The target is DinB, a bacterial damage-inducible protein, of which this sequence may cover a single domain. Its binding site spans helices, strands and loops, and the binder is a helical miniprotein of 82 residues.

Target sequence: MTITELFTNLLESEAAVSRRVLERVPEGRQDWKPHERSMPMGYLATLVATMPGWIAMMIRQDSLDLNPPGGGGYKPPATNTNRELLAAADAAAAQARDALRSTSDKHLETKWQLLVGGRVVDENPRQVAIASTFTHLGHHRGQLTVYLRLNGAMVPSVYGPSADDRTFG

Starting binder: GLERFARQFRSFSFEGLMALVMFMHFVKEKGLDKESLSEEDKAAVEAKIDSLPPSVQDFLRSFLAENGTLKALFDFVDEQLQ

Here is the predicted structure of the unmutated complex.
């Protein structure tokens, strides 16, 4: 199995699981948080929805400047409704899928850079940055399932049955 | 002092840096990188901080408590990027 095949298979399973979780995010609760120092539900759900799009950027570009000198840095999509949230998730997954289909293991071994104001602040092989994105996605999705429970929403199975869902995914 | 904030800045993940930069863009777009803010502007800044990841919230609140202004924050970040 190539690294591109591994990441493609992982993307498809992870995007499907994320979508099941995102479908359960209640309307009108974007500002809710479980603690004053926690992320609001809207912010956390948007992270879960859009992180696959970061994979596409890590493949298609040599770098991302979060604050480029000429302006036009990273801007997350609007996700004020569940419909917008799911649309953002579907778009991000599609971009990641297309990028993974068009790349190679050799390309994934090359360096990708994160910049702020034209200065390199981090550098890794693309495959390392992509792997880290998958682990952070799982972390935040785990946080989001707790938010769902605390709001009385159905918590779907993720990596196995939940109290609300006996399927294995 | 400022050295602890420099260490926190260098330790931010990709996600943390994105959130910090998005906050700074919000401040710039609203013209809030200045010496004093109206009560309305203070409330908007507080609401924006409340929407960020915990590590970024802690950094911003600690920085502003010790260094007073959003202008000082921009000067600090510029210094770290030199």
């Amino acid at each position: 199995m190539t690294i591109t095949e591994l990441f493609t298979n992982l993307l498809e399973s992870e995007a499907a699981v994320s979508r099941r979780v995102l479908e359960r995010v209640p309307e009108g609760r974007q500002d809710w948080k479980p603690h004053e120092r926690s992320m609001p539900m809207g912010y956390l759900a948007t992270l879960v929805a859009t992180m696959p799009g970061w994979i596409a950027m890590m493949i298609r570009q040599d770098s991302l400047d979060l604050n480029p000198p000429g302006g036009g840095g990273y801007k997350p999509p609007a996700t004020n409704t569940n419909r917008e949230l799911l649309a953002a998730a579907d778009a991000a997954a599609a971009q990641a899928r297309d990028a993974l289909r068009s790349t190679s293991d050799k390309h994934l071994e090359t360096k990708w850079q994160l910049l702020v104001g034209g200065r390199v602040v981090d550098e890794n092989p693309r495959q390392v940055a992509i792997a880290s994105t998958f682990t952070h996605l799982g972390h935040h999705r785990g946080q989001l399932t707790v938010y769902l429970r605390l709001n009385g929403a159905m918590v779907p199975s993720v990596y196995g049955p939940s109290a609300d869902d006996r399927t294995f995914g | 002092g400022l050295e602890r904030f420099a260490r926190q800045f260098r330790s931010f993940s990709f996600e943390g840096l994105m959130a910090l930069v998005m906050f700074m863009h919000f401040v710039k777009e609203k013209g809030l990188d200045k010496e004093s803010l109206s009560e309305e502007d203070k409330a908007a800044v507080e609401a924006k901080i409340d929407s960020l990841p915990p590590s970024v919230q802690d950094f911003l609140r600690s920085f502003l408590a010790e260094n007073g202004t959003l202008k000082a924050l921009f000067d600090f970040v510029d210094e770290q990027l030199q």

At the start, binder helix 2 lies against target residues including Trp54, Leu66, Leu114 and His140. Helices 3 and 4 meet the target loop around Lys33 and Arg37, while helix 5 reaches target Val116 and Arg119.

All structures and effects on binding here are a prediction model's presumably sensible estimates, and none has been measured. Each mutant of the binder is compared with the parent, the best design so far.

## Pro53Trp + Leu81Glu

What happens when Pro53, resting on target Met39 and Tyr43, becomes tryptophan, and Leu81, against target Val116 and Arg119, becomes glutamate?

The mutant is predicted to bind worse and is dropped. It cannot be placed reliably on the target, and neither mutation can be singled out.

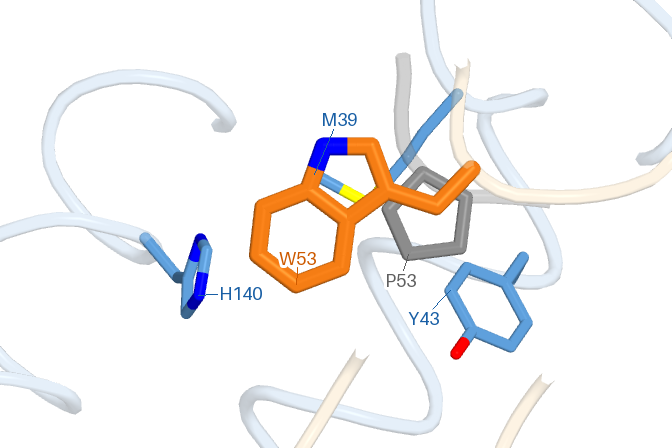
Pro53Trp, with the old side chain gray, the new one orange, and target Met39, Tyr43 and His140 blue. The close-ups each come from a single predicted structure, whose polar contacts are dashed; only those that persist from model to model count as bonds in the text.

## Glu15Asp

Binder Glu15 lies against target Trp54 and His140, hydrogen bonding to the latter. Does its length matter if the charge is kept?

The modelled interface deteriorates, so glutamate stays. No dependable binding arrangement emerges; aspartate, one carbon shorter, may fall short of the histidine.

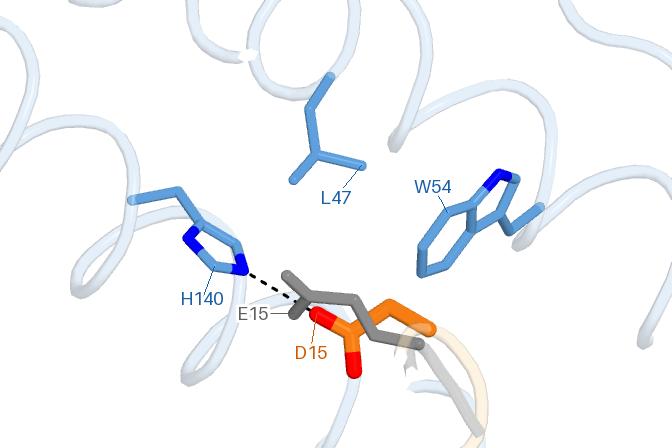
Glu15Asp beside target Leu47, Trp54 and His140.

## Met22Gln

Binder Met22 touches target Pro76. What does a polar side chain of similar length do here?

Predicted binding is about the same, and the parent is kept. Gln22 only grazes target Tyr43 and Pro76, suggesting that the methionine contact contributes little.

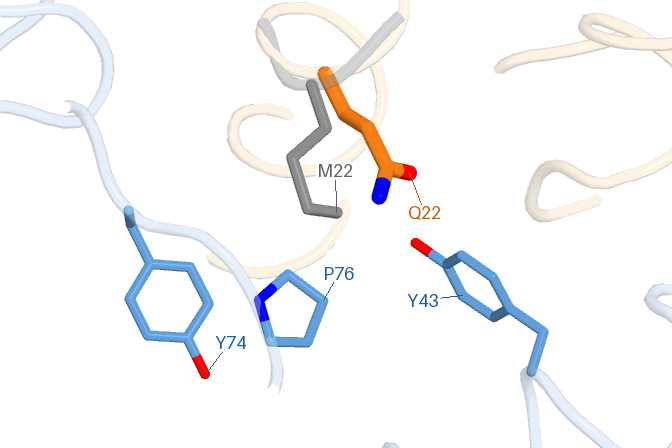
Met22Gln near target Tyr43, Tyr74 and Pro76.

## Phe14Leu

Binder Phe14 sits among target Trp54, Met58, Leu64, Leu66, Trp112 and Leu114. How does this hydrophobic pocket take to the smaller leucine?

The two come out roughly level in the prediction, so the parent stands. Leu14 touches only target Trp54 and Leu114, which implies that the ring and its wider contacts are dispensable.

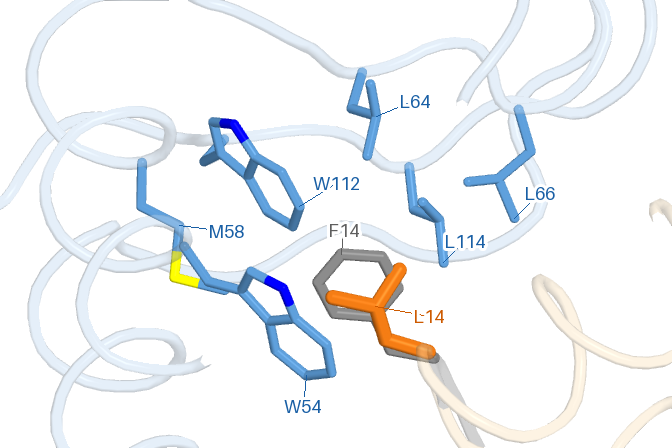
Phe14Leu among target Trp54, Met58, Leu64, Leu66, Trp112 and Leu114.

## Gln80Glu

Gln80, in binder helix 5, brushes target Arg119. What comes of putting a negative charge near that arginine?

Expected affinity hardly moves, and the mutation is left behind. Glu80 finds no lasting partner on the target, so the opposite charges apparently do not pair. Elsewhere, binder Phe14 loses touch with target Trp112.

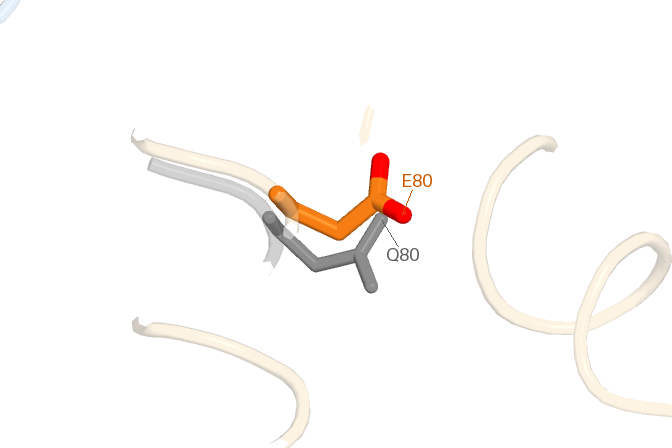
Gln80Glu, with no target residue close enough to draw.

## Phe14Met + Met22Glu

What if Phe14, in the pocket around target Trp54, becomes methionine while Met22, next to target Pro76, becomes glutamate?

This mutant is predicted to bind far more tightly and becomes the parent. Met14 nestles against target Trp54, Met58, Trp112 and Leu114, Glu22 skims target Tyr43, and binder Glu15 gains contact with target Leu47. Flexible methionine may let helix 2 settle better, but neither mutation is tried alone, so the credit belongs to the pair.

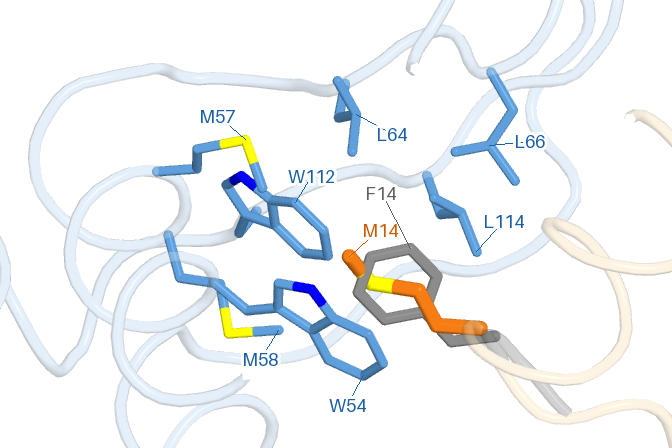
Phe14Met amid target residues including Trp54, Met58, Trp112 and Leu114.

## Asp50Ser

Asp50, in binder helix 3, hydrogen bonds to target Lys33 through its backbone. Does the side chain make a difference?

Serine comes out ahead in the prediction and is carried forward. It makes the same backbone bond, so the contacts do not explain the gain.

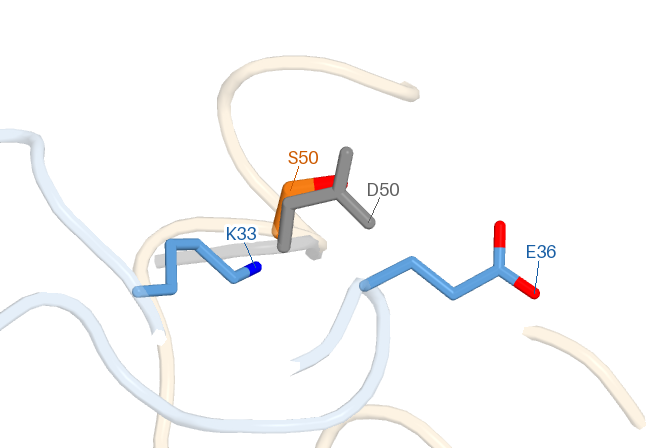
Asp50Ser next to target Lys33 and Glu36.

## Met14Tyr

Binder Met14 now rests against target Trp54, Trp112 and Leu114. How does tyrosine fare in its place?

The modelled interface deteriorates sharply, and methionine is retained. The mutant has no trustworthy placement on the target. Since the pocket accepts phenylalanine in an earlier parent, the likely trouble is tyrosine's hydroxyl, which adds length and is costly to bury without a partner.

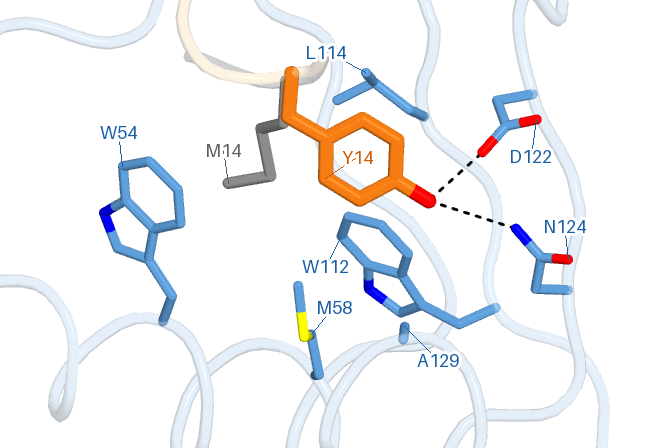
Met14Tyr with target residues including Trp54, Trp112, Leu114 and Asp122.

## Leu17Val

Leu17, in binder helix 2, lightly touches target Leu66, Leu114 and Val121. What is the effect of shortening it to valine?

The mutation is expected to reduce affinity greatly and is discarded. Val17 settles against target Leu66, and binder Val21 picks up target Val116. These contacts do not account for the loss; valine's shorter reach and poorer fit to a helix are possible causes.

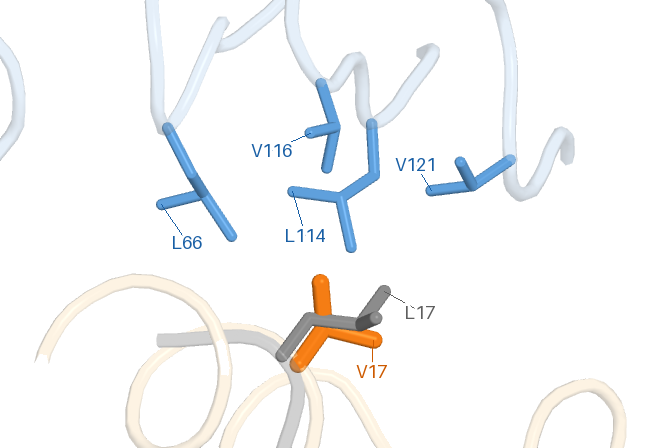
Leu17Val facing target Leu66, Leu114, Val116 and Val121.

## Gln57Met

Gln57, in binder helix 4, leans on target Arg37 and hydrogen bonds to the backbone of target Ser38. What follows from making it nonpolar?

Predicted binding stays much as it is, and so the parent remains. Met57 keeps the Arg37 contact without the hydrogen bond. Binder Asp58 gains a salt bridge to target Arg37 and binder Glu22 meets target Pro76, perhaps in compensation.

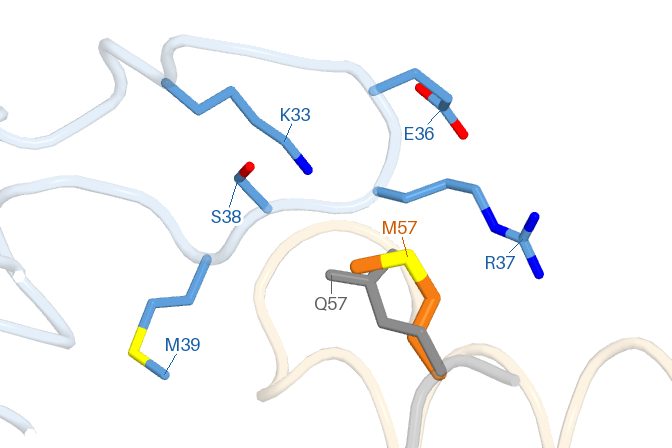
Gln57Met along target Lys33, Glu36, Arg37, Ser38 and Met39.

## Ala44Leu

Ala44, in binder helix 3, has no consistent contact with the target. Does a larger side chain change anything?

The prediction shows little difference, and alanine stays. Binder Glu22 gains contact with target Pro76, but Leu44 still does not engage the target, which probably explains the tie.

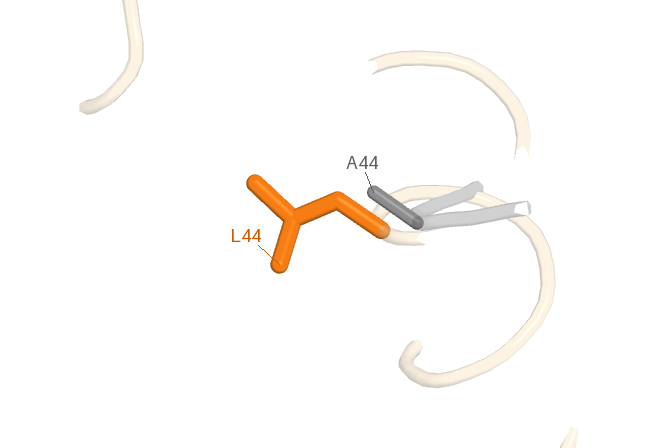
Ala44Leu, with no target residue near enough to show.

## Glu15Asn + Leu81Tyr

Binder Glu15 now touches target Leu47 and hydrogen bonds to target His136 and His140. Binder Leu81 lies on target Val116 and Arg119, its backbone bonding to the arginine. How do asparagine and tyrosine compare?

The mutant is predicted to bind far more weakly and is set aside. Asn15 keeps Leu47 but trades the histidines for a hydrogen bond to target Tyr43. Tyr81 covers target Val116, Gly117 and Arg119 without the backbone bond, and binder Gln57 loses its bond to target Ser38. Losing the histidines is a plausible cause, consistent with Glu15Asp, though either mutation could contribute.

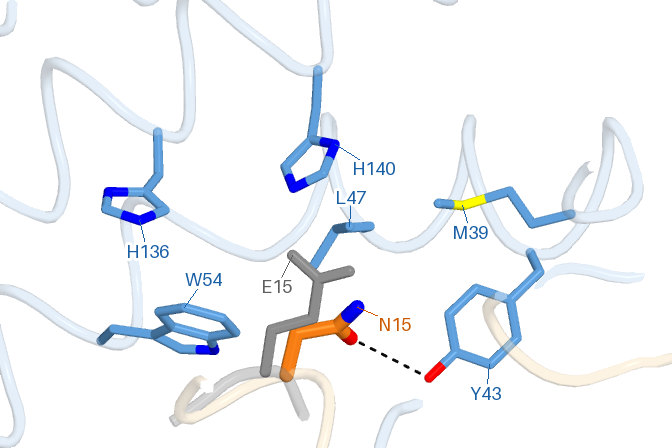
Glu15Asn with target residues including Tyr43, Leu47, His136 and His140.

## Pro54Trp

Pro54, at the start of binder helix 4, contacts target Met39. What does a large aromatic ring do there?

It comes out behind in the prediction, so proline is kept. Trp54 lies on target Arg37 instead, and the bond from binder Gln57 to target Ser38 disappears. Proline suits the beginning of a helix, and the bulky replacement may unsettle the fit against this loop.

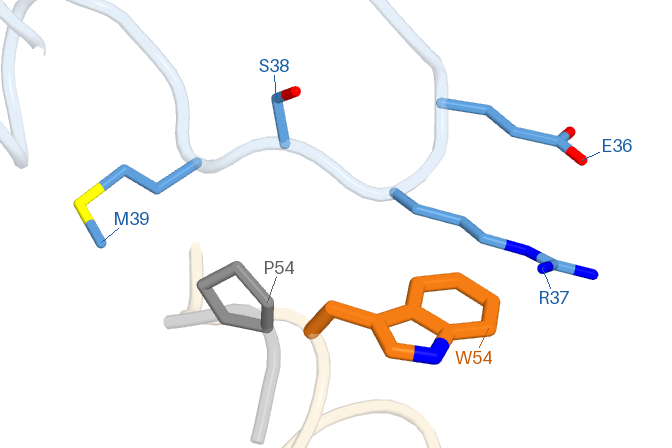
Pro54Trp by target Glu36, Arg37, Ser38 and Met39.

## Leu17Tyr

Binder Leu17 makes only glancing contact with target Leu66, Leu114 and Val121. What happens when it grows into tyrosine?

The modelled interface improves, and this mutant becomes the parent. Tyr17 presses against Val116 and Val121 on the target's strands. Its longer, flat side chain probably covers a hydrophobic surface that leucine scarcely reaches.

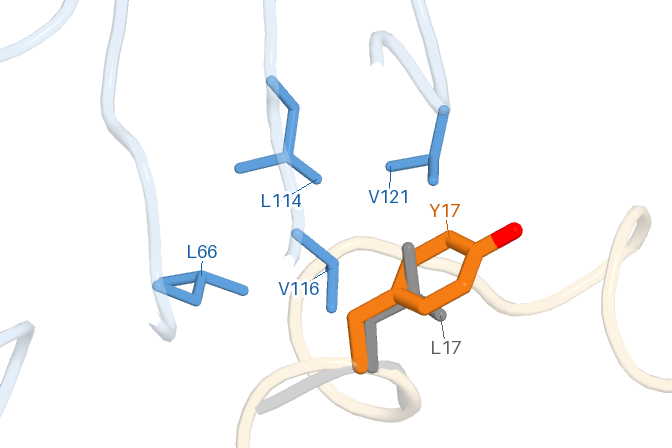
Leu17Tyr opposite target Leu66, Leu114, Val116 and Val121.

## Tyr17Asn + Leu81Met

What if Tyr17, on target Val116 and Val121, becomes asparagine, while Leu81, on target Val116 and Arg119, becomes methionine?

The pair is predicted to bind much worse and is not adopted. Each new residue touches only target Val116, and the backbone bond from position 81 to target Arg119 is gone. Binder Glu15 also loses target Leu47, and binder Pro54 loses target Met39. Thinner packing on the strands may loosen the wider interface, but the two mutations' shares are unknown.

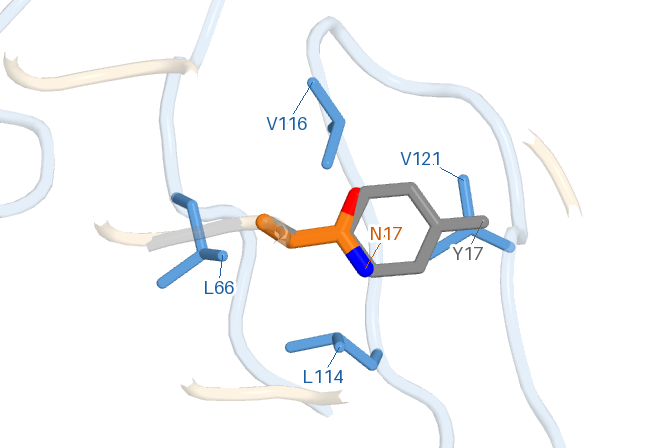
Tyr17Asn near target Leu66, Leu114, Val116 and Val121.

## Ser50Tyr + Gln80Asp

Binder Ser50 bonds through its backbone to target Lys33, while binder Gln80 has no stable target contact. How do tyrosine and aspartate fare together?

They are expected to reduce affinity, leaving the parent in place. Tyr50 keeps the bond and adds packing against target Lys33 and Glu36. The Asp80 backbone bonds to target Arg119, and binder Pro54 and Asp58 engage target Arg37. However, binder Gln57 and Gln82 lose their hydrogen bonds to target Ser38 and Arg119, respectively. Those losses may outweigh the additions, with neither mutation isolated as the cause.

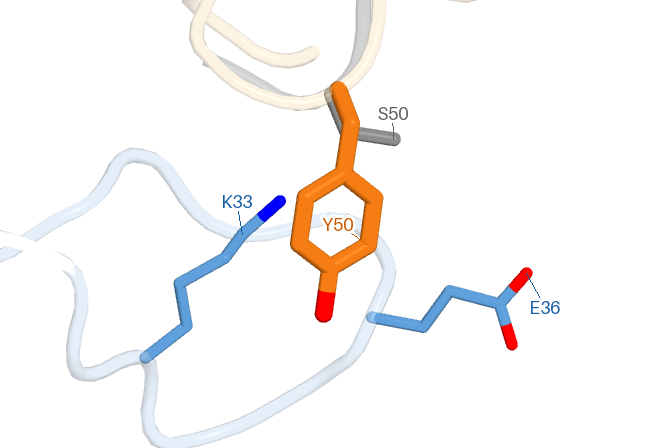
Ser50Tyr beside target Lys33 and Glu36.

## Tyr17Gly

Binder Tyr17 covers target Val116 and Val121. What does removing its side chain do?

Glycine comes out far behind in the prediction, and tyrosine stays. No reliable complex is modelled. Glycine offers nothing to pack against the valines and tends to destabilize helices, and both effects probably count.

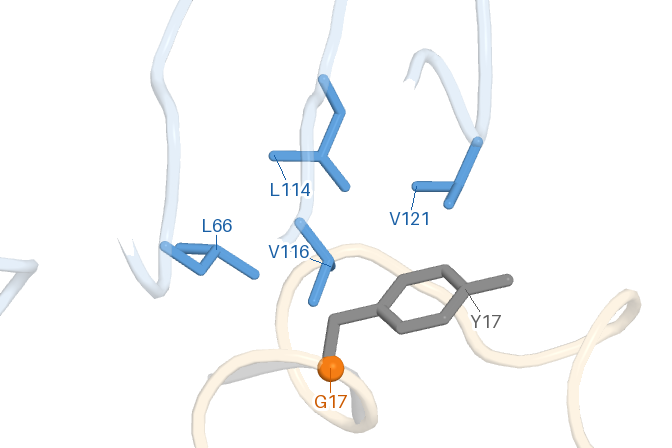
Tyr17Gly across from target Leu66, Leu114, Val116 and Val121.

## Ala19Gly

Ala19, also in binder helix 2, just reaches target Tyr43. How does glycine do at this position?

Expected affinity is essentially unchanged, and the parent is retained. Gly19 still brushes Tyr43. Binder Glu22 gains a hydrogen bond to that target tyrosine, while binder Pro53 loses target Met39. The alanine's methyl group seems to add little.

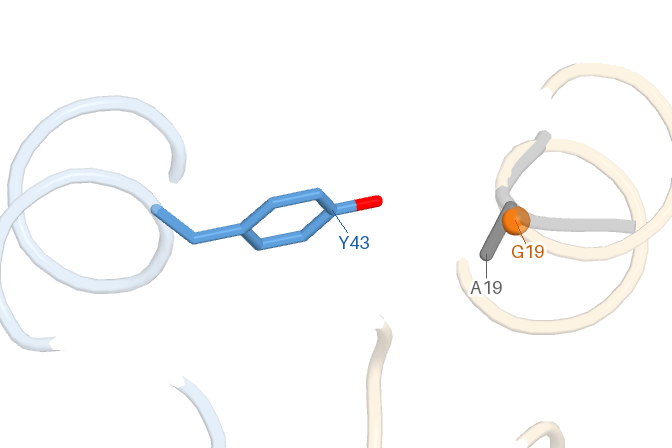
Ala19Gly alongside target Tyr43.

## What the predictions favor

The best design overall carries Phe14Met + Leu17Tyr + Met22Glu + Asp50Ser. It is predicted to bind far better than the start, and its interface is modelled with confidence.

Final binder: GLERFARQFRSFSMEGYMALVEFMHFVKEKGLDKESLSEEDKAAVEAKISSLPPSVQDFLRSFLAENGTLKALFDFVDEQLQ

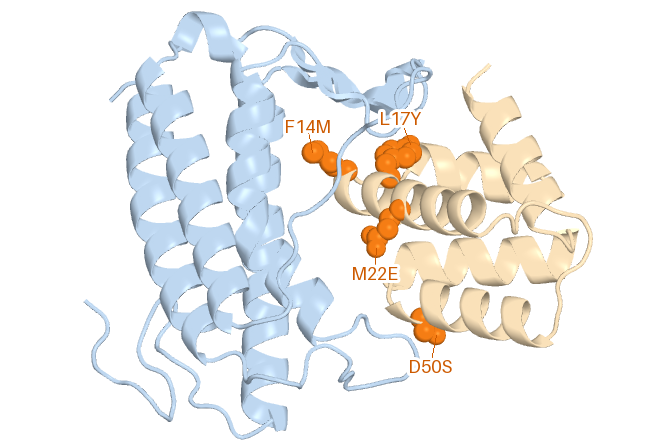
The final complex, with the target pale blue, the binder pale orange, and side chains that differ from the start as orange spheres.

Binder helix 2 carries the core of the modelled interface. At position 14, the predictions favor a nonpolar side chain against target Trp54, Trp112 and Leu114. Leucine and phenylalanine are comparable, and methionine's advantage is seen only together with Glu22. At position 15 they favor glutamate, long enough to reach target His136 and His140, and at position 17 a large side chain, with tyrosine the best tried, over target Val116 and Val121. Binder Met18, Val21 and His25 extend this face toward target Leu66, Asn67 and Tyr74, but are never varied.

Toward the edges, the favored binder has serine at 50, prolines at 53 and 54 against target Met39, and leucine at 81 against target Val116 and Arg119, although 53 and 81 are changed only in double mutants. The single mutations tried at binder positions 19, 22, 44, 57 and 80 make little predicted difference.

The predictions argue against tyrosine at 14, a shorter side chain at 15, small residues at 17 and tryptophan at 54. They also suggest caution with bulky rings at 50 and 53, near the target loop that runs from Lys33 to Met39.